# Substitutions in a nanobody designed against a PqqD family protein

The target is a PqqD family protein from Novosphingobium sp. TH158.

Target sequence: MAMTEHTRISRRETVVSADVSDDAILLDIDSGYFFQLNRTAARIWRLLETPQTLGELTHSLRSSFPADGDAIPADLHVFVADLVDRGIVVAAAG

Starting nanobody, numbered sequentially along the chain: QVQLQESGGGLVQAGGSLRLSCAASGHTFSNYIMGWFRQAPGKEREFVGAINMGDGFTSYADSVKDRFTISRDNAKNTVYLEMNNLKPEDTAVYYCAASKALFLLPLNPGTYDYWGQGTQVTVSS

Predicted structure:
Amino acid sequence: MAMTEHTRISRRETVVSADVSDDAILLDIDSGYFFQLNRTAARIWRLLETPQTLGELTHSLRSSFPADGDAIPADLHVFVADLVDRGIVVAAAG
Amino acid sequence: QVQLQESGGGLVQAGGSLRLSCAASGHTFSNYIMGWFRQAPGKEREFVGAINMGDGFTSYADSVKDRFTISRDNAKNTVYLEMNNLKPEDTAVYYCAASKALFLLPLNPGTYDYWGQGTQVTVSS
């Protein structure tokens, strides 16, 4: 599925998380797989406490990291695609 | 095709040091997580540590934290495991592994796609 700024991203219900300082640890309770997220990835994860569009995520990240604004959409797309492929989030047409 | 080759294993006395290398071929690895795992006889393969080859973010198992250091040389597509203050319980076959990721560092063997053949580390008391 091609992702656009209107694509809605939500956490899969089987994934739980814990904050570790600015980082996060994710556990998928179905697979038993753990993942560590660095500070930037943990911020994206925290934004996904409620469903967000890619456009909304991009806007929030640009507000937090204004020097990196041009790179954020491409990096976000790659990150979200990886989370979808691993079954950590669900992407839906908005 | 990604190929990984560990080297640097051997026999060392307790308290000693070893440096393992993992050379990767087939692709540029700036978008990969490179992990180290180990397997002692009769035990399951366990996470030792990993590094994001792009930004250098690292994670370590609690049992090796402060004794082991992972570093990278992107020009050589190589990751290193510097092991200090070695203990007999560190005895294992050490494996290098690779997973494609940007910001997400996998901690389980099942989340890594490519594996080396392993190098034996034996720590005598």
């Amino acid at each position: 599925m091609a992702m656009t700024e209107h694509t809605r991203i939500s956490r899969r219900e089987t994934v739980v998380s814990a904050d570790v300082s600015d980082d996060a640890i994710l556990l998928d309770i179905d697979s038993g797989y753990f993942f560590q997220l660095n500070r930037t990835a943990a911020r994206i994860w925290r934004l996904l406490e409620t469903p967000q569009t890619l456009g909304e995520l991009t806007h929030s990240l640009r507000s937090s990291f204004p020097a990196d604004g041009d790179a954020i959409p491409a990096d976000l797309h790659v990150f979200v695609a990886d989370l979808v492929d691993r079954g950590i989030v669900v992407a839906a047409a908005g | 095709q990604v190929q990984l080759q560990e080297s640097g294993g051997g026999l060392v006395q307790a308290g000693g040091s070893l440096r393992l290398s993992c050379a990767a071929s087939g692709h540029t690895f700036s978008n990969y997580i490179m992990g180290w795992f180990r397997q002692a006889p009769g035990k399951e393969r366990e996470f030792v540590g990993a590094i994001n080859m792009g930004d250098g973010f690292t994670s370590y198992a609690d049992s090796v934290k402060d004794r082991f250091t992972i570093s990278r040389d992107n020009a050589k597509n190589t990751v290193y495991l510097e092991m200090n203050n070695l203990k007999p319980e560190d005895t294992a076959v050490y494996y290098c592994a690779a997973s494609k990721a940007l910001f997400l560092l996998p901690l389980n063997p099942g989340t890594y796609d490519y594996w080396g053949q392993g190098t034996q580390v034996t720590v005598s008391s």

Every structure described here, and every gain, loss or tie, is a computational estimate rather than a measurement.

## Round 1: F57I

The first substitution puts isoleucine in place of Phe57, a residue in the nanobody's CDR2 loop that rests against target Asp23, Gln36 and Asn38. The variant ranks far worse than the starting design, which remains the current lead. It cannot be placed reliably on the target, possibly because a short, branched side chain fails to cover the surface that the ring covers.

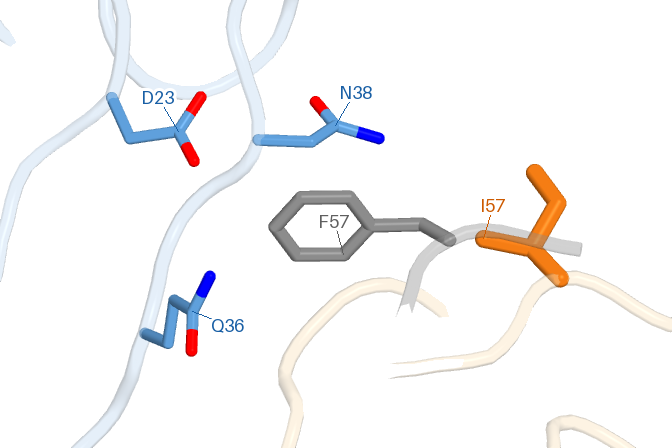
F57I, with the old side chain in gray, the new one in orange, and target Asp23, Gln36 and Asn38 in blue. Only one of the repeated predictions is pictured each time, with dashes for its possible hydrogen bonds; only those that persist from model to model count as bonds in the text.

## Round 2: F57Y

Tyrosine now replaces Phe57, adding a hydroxyl to the ring that meets target Asp23, Gln36 and Asn38. Predicted binding is much stronger, and this variant becomes the current lead. Tyr57 keeps those contacts, reaches target Leu37 and forms hydrogen bonds with Asp23 and Gln36. An extended aromatic side chain with a polar group appears well suited to this largely polar patch.

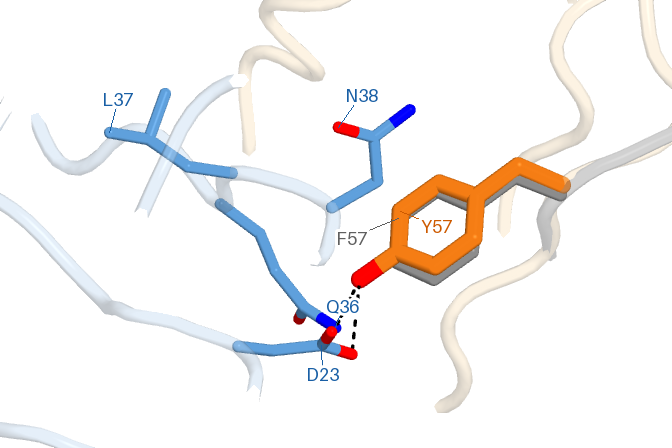
F57Y beside target Asp23, Gln36, Leu37 and Asn38.

## Round 3: L105I

Leu105 in CDR3, which lies against target Gln36 and shares a backbone hydrogen bond with it, changes to isoleucine. The variant is predicted to bind more tightly, so L105I is carried forward with F57Y.

The backbone bond persists, although the packing against Gln36 is lost. Nearby, nanobody Leu107 gains contact with target Phe35, while nanobody Leu104 loses target Leu83. Isoleucine branches at its beta carbon and favors an extended backbone, which may steady this segment alongside the target's strand.

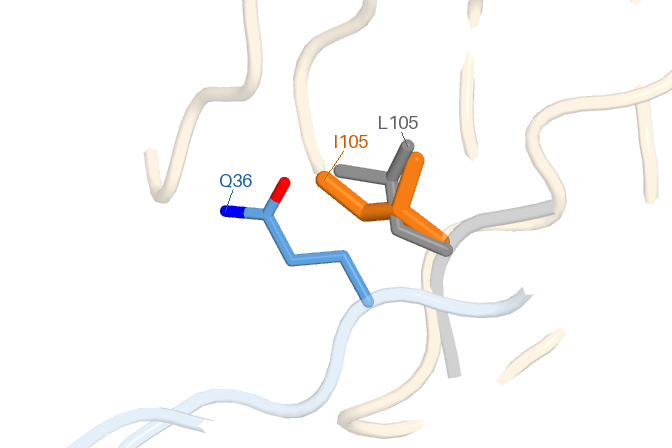
L105I next to target Gln36.

## Round 4: I105N

Asparagine takes the place of nanobody Ile105, whose link to the target is the backbone hydrogen bond with Gln36. This design scores far below the current lead and is dropped. No dependable bound arrangement emerges. Asparagine is polar and less inclined to form strands, so it may support the backbone pairing poorly.

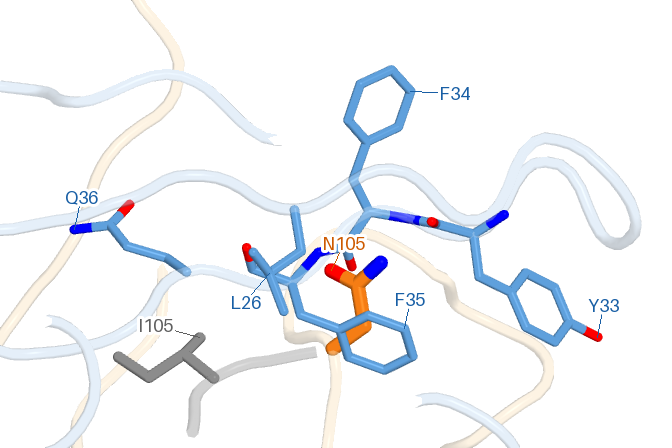
I105N laid onto the earlier design's pose, with target Leu26, Tyr33, Phe34, Phe35 and Gln36.

## Round 5: L107V

Leu107 in CDR3 pairs its backbone with target Phe34 and touches Phe34, Phe35 and Gln36. Shortening it to valine is expected to hurt badly, and leucine stays. The variant's position on the target is uncertain. Since valine suits strands well, the likelier problem is that it lacks the reach to fill the space beside the target's aromatic residues.

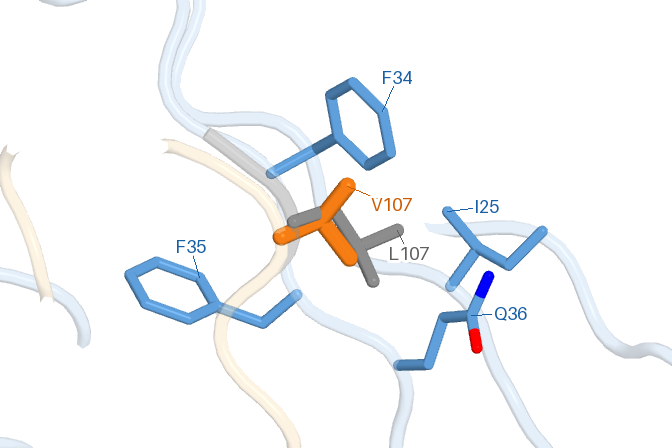
L107V among target Ile25, Phe34, Phe35 and Gln36.

## Round 6: I105T

This round changes nanobody Ile105, the backbone partner of target Gln36, to threonine. Predicted binding is weaker, and the current lead is retained. The backbone bond survives and nanobody Phe103 gains target Val78, but nanobody Tyr57 no longer lies against target Gln36 and Leu37. Threonine's beta branch may preserve the pairing, while its smaller, more polar side chain supports the surroundings less well.

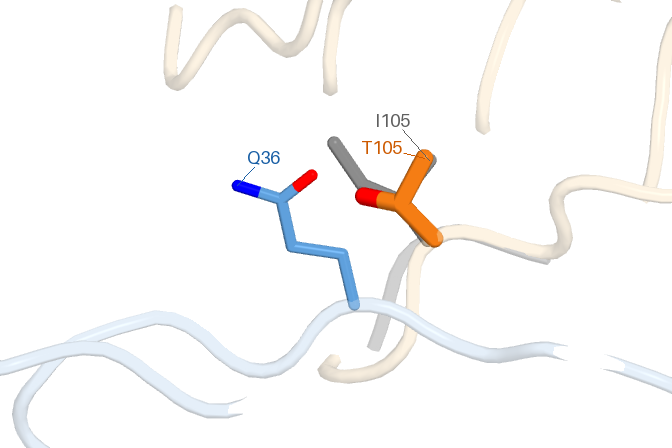
I105T alongside target Gln36.

## Round 7: F103K

Lysine replaces Phe103 in CDR3, which contacts target Asn38, Asp75 and Phe79 and makes a main-chain hydrogen bond with Asn38. The variant ranks worse and is not kept. Lys103 retains only the Phe79 contact, with no salt bridge to Asp75, and nanobody Leu107 loses target Gln36. This site between a target loop and helix seems to prefer a broad nonpolar ring to a flexible charged chain.

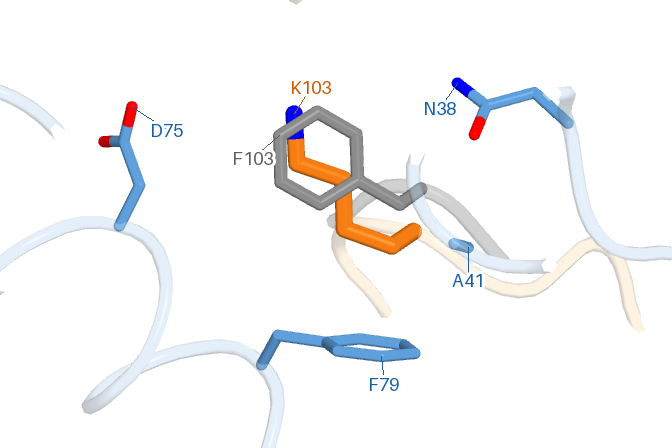
F103K with target Asn38, Ala41, Asp75 and Phe79.

## Round 8: G110F

Gly110 in CDR3, which only grazes target Tyr33, becomes phenylalanine. The design is predicted to bind far more weakly, so glycine remains. There is no trustworthy model of the complex to inspect. The ring may have too little room, or the loop may need a backbone shape that glycine adopts more easily.

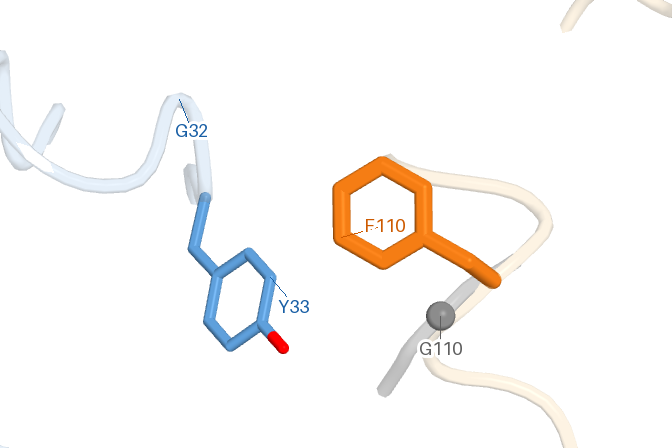
G110F near target Gly32 and Tyr33.

## Round 9: T111D

Aspartate is substituted for Thr111, a CDR3 residue seated against target Tyr33 and Phe35. The result ranks far worse than the current lead and is discarded.

Asp111 keeps both aromatic neighbors and even forms a salt bridge with target Arg86, while nanobody Tyr57 loses target Leu37. One plausible reading is that stripping water from a carboxylate beside aromatic rings costs more than the salt bridge returns.

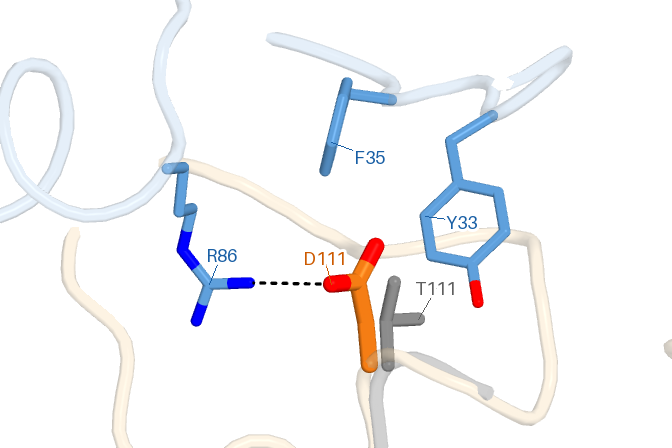
T111D with target Tyr33, Phe35 and Arg86.

## Round 10: Y57W

Nanobody Tyr57 covers target Asp23, Gln36, Leu37 and Asn38, with hydrogen bonds to Asp23, Gln36 and the Leu37 backbone. Exchanging it for tryptophan leaves predicted binding about the same, and the current lead keeps tyrosine.

Trp57 touches Gln36, Leu37 and Asn38 without those hydrogen bonds, and nanobody Leu107 loses target Gln36. The larger ring may compensate through its surface, which suggests that tyrosine's hydrogen bonds are not the only way to satisfy this patch.

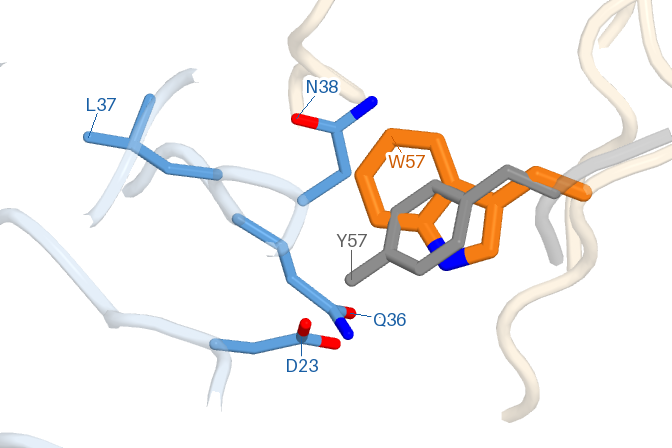
Y57W against target Asp23, Gln36, Leu37 and Asn38.

## Round 11: L104I

Leu104 in CDR3 sits among target Phe35, Leu37, Phe79 and Arg86, and here becomes isoleucine. The two designs rank about equally, so Leu104 is retained. Ile104 keeps Phe35 and Leu37 but gives up Phe79 and Arg86. This mostly hydrophobic site apparently tolerates a change of shape when size and nonpolar character are conserved.

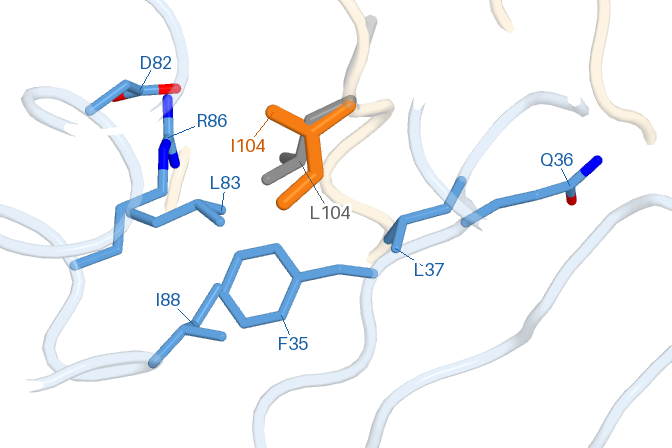
L104I with target residues including Phe35, Leu37, Leu83 and Arg86.

## Round 12: P106E

Glutamate replaces Pro106, the CDR3 residue that leans on target Phe35. Predicted binding is much weaker, and the substitution is set aside. The modelled nanobody finds no well-defined placement. Losing proline's rigidity could loosen the segment that pairs with the target strand, and a charge beside Phe35 could add a further cost.

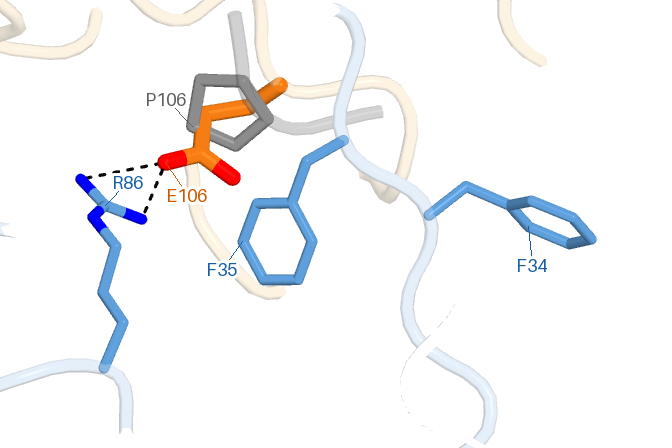
P106E near target Phe34, Phe35 and Arg86.

## Round 13: L104W

Tryptophan is tried in place of nanobody Leu104, at the site lined by target Phe35, Leu37, Phe79 and Arg86. It scores far below the current lead, which keeps leucine.

Trp104 loses Phe79 but extends to target Asp82, Leu83 and Ile88, and hydrogen-bonds to Asp82. Nanobody Phe103 gains target Val78, whereas nanobody Leu107 loses target Phe35 and Gln36. The bulky ring may make its new contacts at the expense of the fit of the rest of the loop.

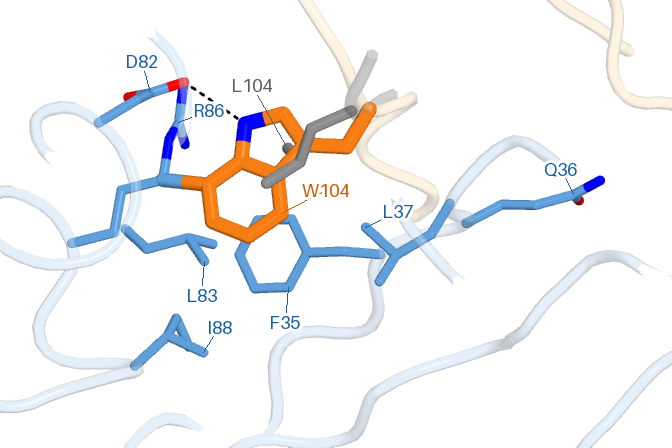
L104W with target residues including Phe35, Leu37, Asp82, Leu83, Arg86 and Ile88.

## Round 14: N52S

Asn52 in CDR2, which has no persistent contact with the target, changes to serine. The substitution is expected to help, and it joins F57Y and L105I in the current lead.

Ser52 makes no lasting contact either. Elsewhere, the backbone of nanobody Thr58 gains a hydrogen bond to target Gln36 and nanobody Phe103 reaches target Thr40, while nanobody Leu104 loses target Phe35. The benefit is probably indirect, with the smaller residue perhaps letting CDR2 settle more favorably.

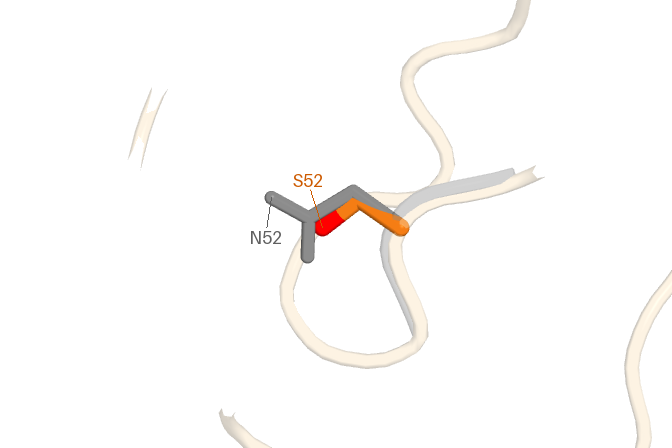
N52S, with no target residue close enough to be drawn.

## Round 15: A101Q

Glutamine replaces Ala101, a CDR3 residue in marginal contact with target Asp82 and Arg86. The variant is predicted to bind more weakly and is not adopted.

Gln101 rests on Asp82, the backbone of nanobody Leu102 bonds to that same residue, and nanobody Leu104 gains target Phe35 and Leu83. However, hydrogen bonds from nanobody Tyr57, Thr58 and Lys100 to target Leu37, Gln36 and Arg86, respectively, disappear. The longer side chain may shift the nanobody enough to disturb both loops.

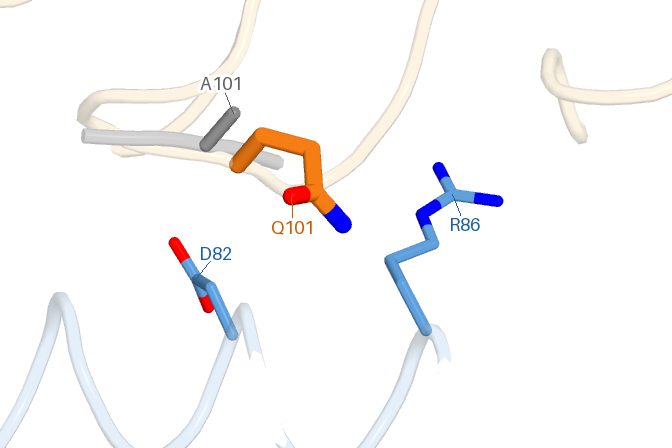
A101Q beside target Asp82 and Arg86.

## Round 16: Y57M

Methionine stands in for nanobody Tyr57, whose ring and hydrogen bonds engage the patch of target Asp23, Gln36, Leu37 and Asn38. The design ranks worse, so tyrosine stays. Met57 touches only Gln36 and Asn38. Nanobody Thr58 and Leu107 both lose their links to target Gln36, although nanobody Leu104 regains target Phe35. A flexible chain seems unable to match the broad aromatic face of tyrosine or tryptophan.

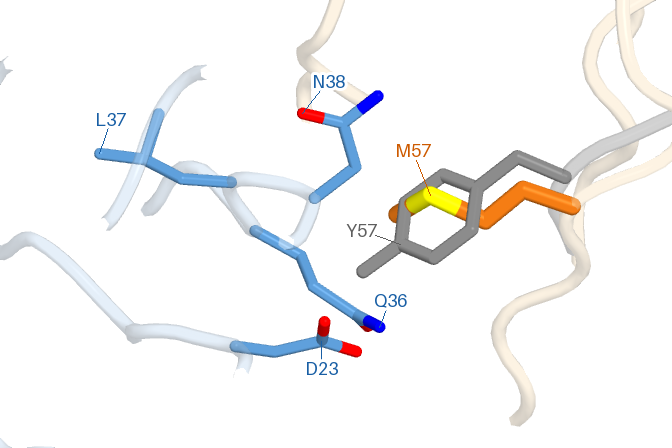
Y57M with target Asp23, Gln36, Leu37 and Asn38.

## Round 17: S59T

Ser59 in CDR2, which hydrogen-bonds to target Gln36, becomes threonine. This change is expected to hurt and is not carried forward. Thr59 touches Gln36 without the hydrogen bond, nanobody Thr58 also loses its bond there, and nanobody Tyr57 parts from target Leu37. Nanobody Leu104 regains target Phe35. The added methyl group may crowd the polar network around Gln36.

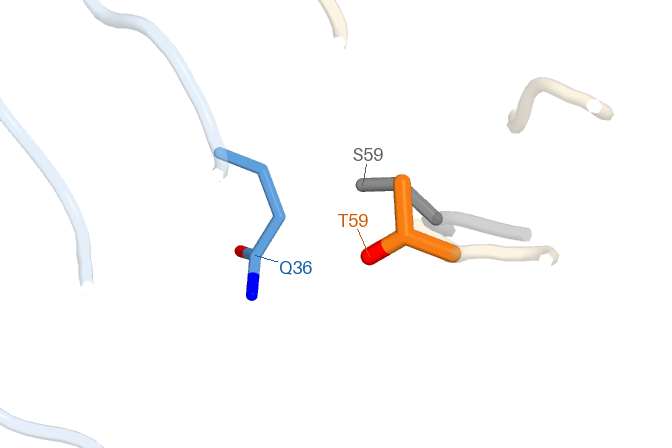
S59T next to target Gln36.

## Round 18: I105W

Nanobody Ile105, joined through its backbone to target Gln36, is exchanged for tryptophan. Predicted binding is far weaker, leaving the current lead unchanged. The complex is too uncertain for contacts to be assigned, but the large indole ring may not fit where the two backbones approach each other.

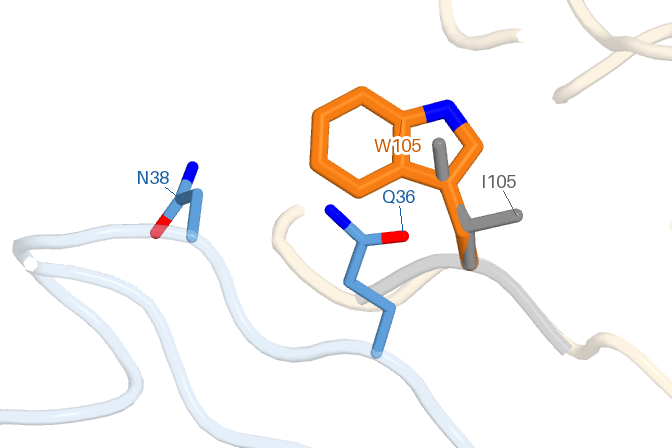
I105W near target Gln36 and Asn38.

## Round 19: I105Y

Tyrosine replaces the same nanobody Ile105 opposite target Gln36. The variant scores far below the current lead, and isoleucine is kept.

Tyr105 preserves the backbone bond and lies against Gln36, while nanobody Leu104 gains target Phe35 and Phe79. Nanobody Tyr57, however, loses its packing against target Asp23 and Gln36 and its hydrogen bond to Gln36. A ring at position 105 may compete with Tyr57 for space.

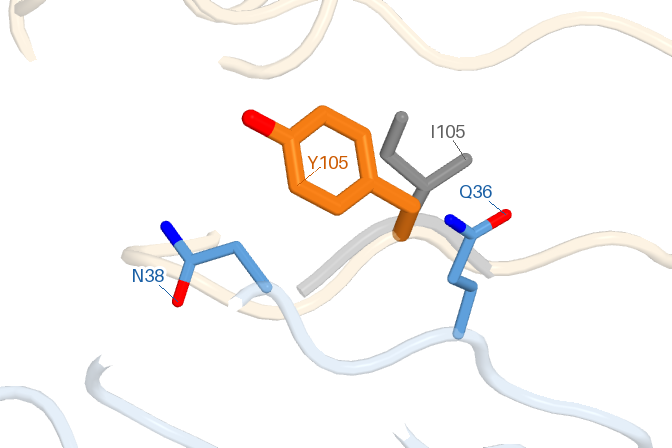
I105Y with target Gln36 and Asn38.

## The design with N52S, F57Y and L105I

The best design overall carries N52S, F57Y and L105I. It ranks far better than the starting nanobody, and its interface is predicted with confidence.

Final sequence: QVQLQESGGGLVQAGGSLRLSCAASGHTFSNYIMGWFRQAPGKEREFVGAISMGDGYTSYADSVKDRFTISRDNAKNTVYLEMNNLKPEDTAVYYCAASKALFLIPLNPGTYDYWGQGTQVTVSS

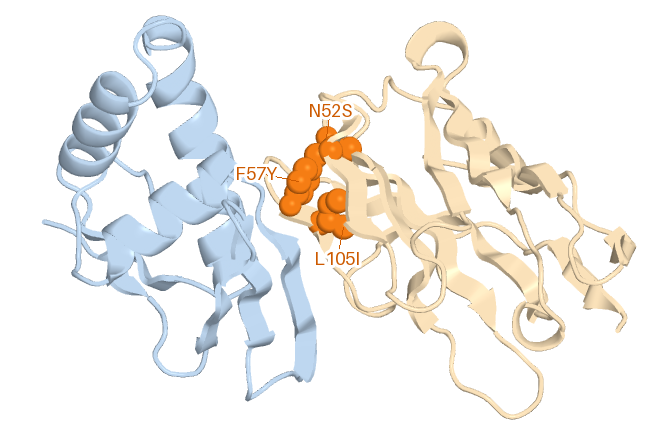
The whole final complex, with the target in pale blue, the nanobody in pale orange and the side chains changed by N52S, F57Y and L105I as orange spheres.

## What the predictions favor against this target

The predictions favor a CDR3 that runs along the target's strand, with the backbones of nanobody Phe103, Ile105 and Leu107 bonded to target Asn38, Gln36 and Phe34. Position 105 does best with a compact, hydrophobic, beta-branched residue, and polar or aromatic replacements rank lower. Around it, the preferred nanobody side chains are an aromatic ring at 103, leucine or isoleucine at 104, proline at 106 and the full length of leucine at 107. Ala101 and Gly110 fare better than the larger residues tried, and neutral Thr111 better than aspartate.

In CDR2, the models favor tyrosine or tryptophan at 57 to cover target Gln36, Leu37 and Asn38, and serine at 59 to hydrogen-bond with Gln36. Serine at 52 appears to help indirectly.

The changes to avoid are the charges tried at nanobody positions 103, 106 and 111, and added bulk at 59, 101, 104, 105 and 110. A new salt bridge or a wider set of contacts can accompany weaker predicted binding, so the predictions favor preserving the way both loops meet around target Gln36.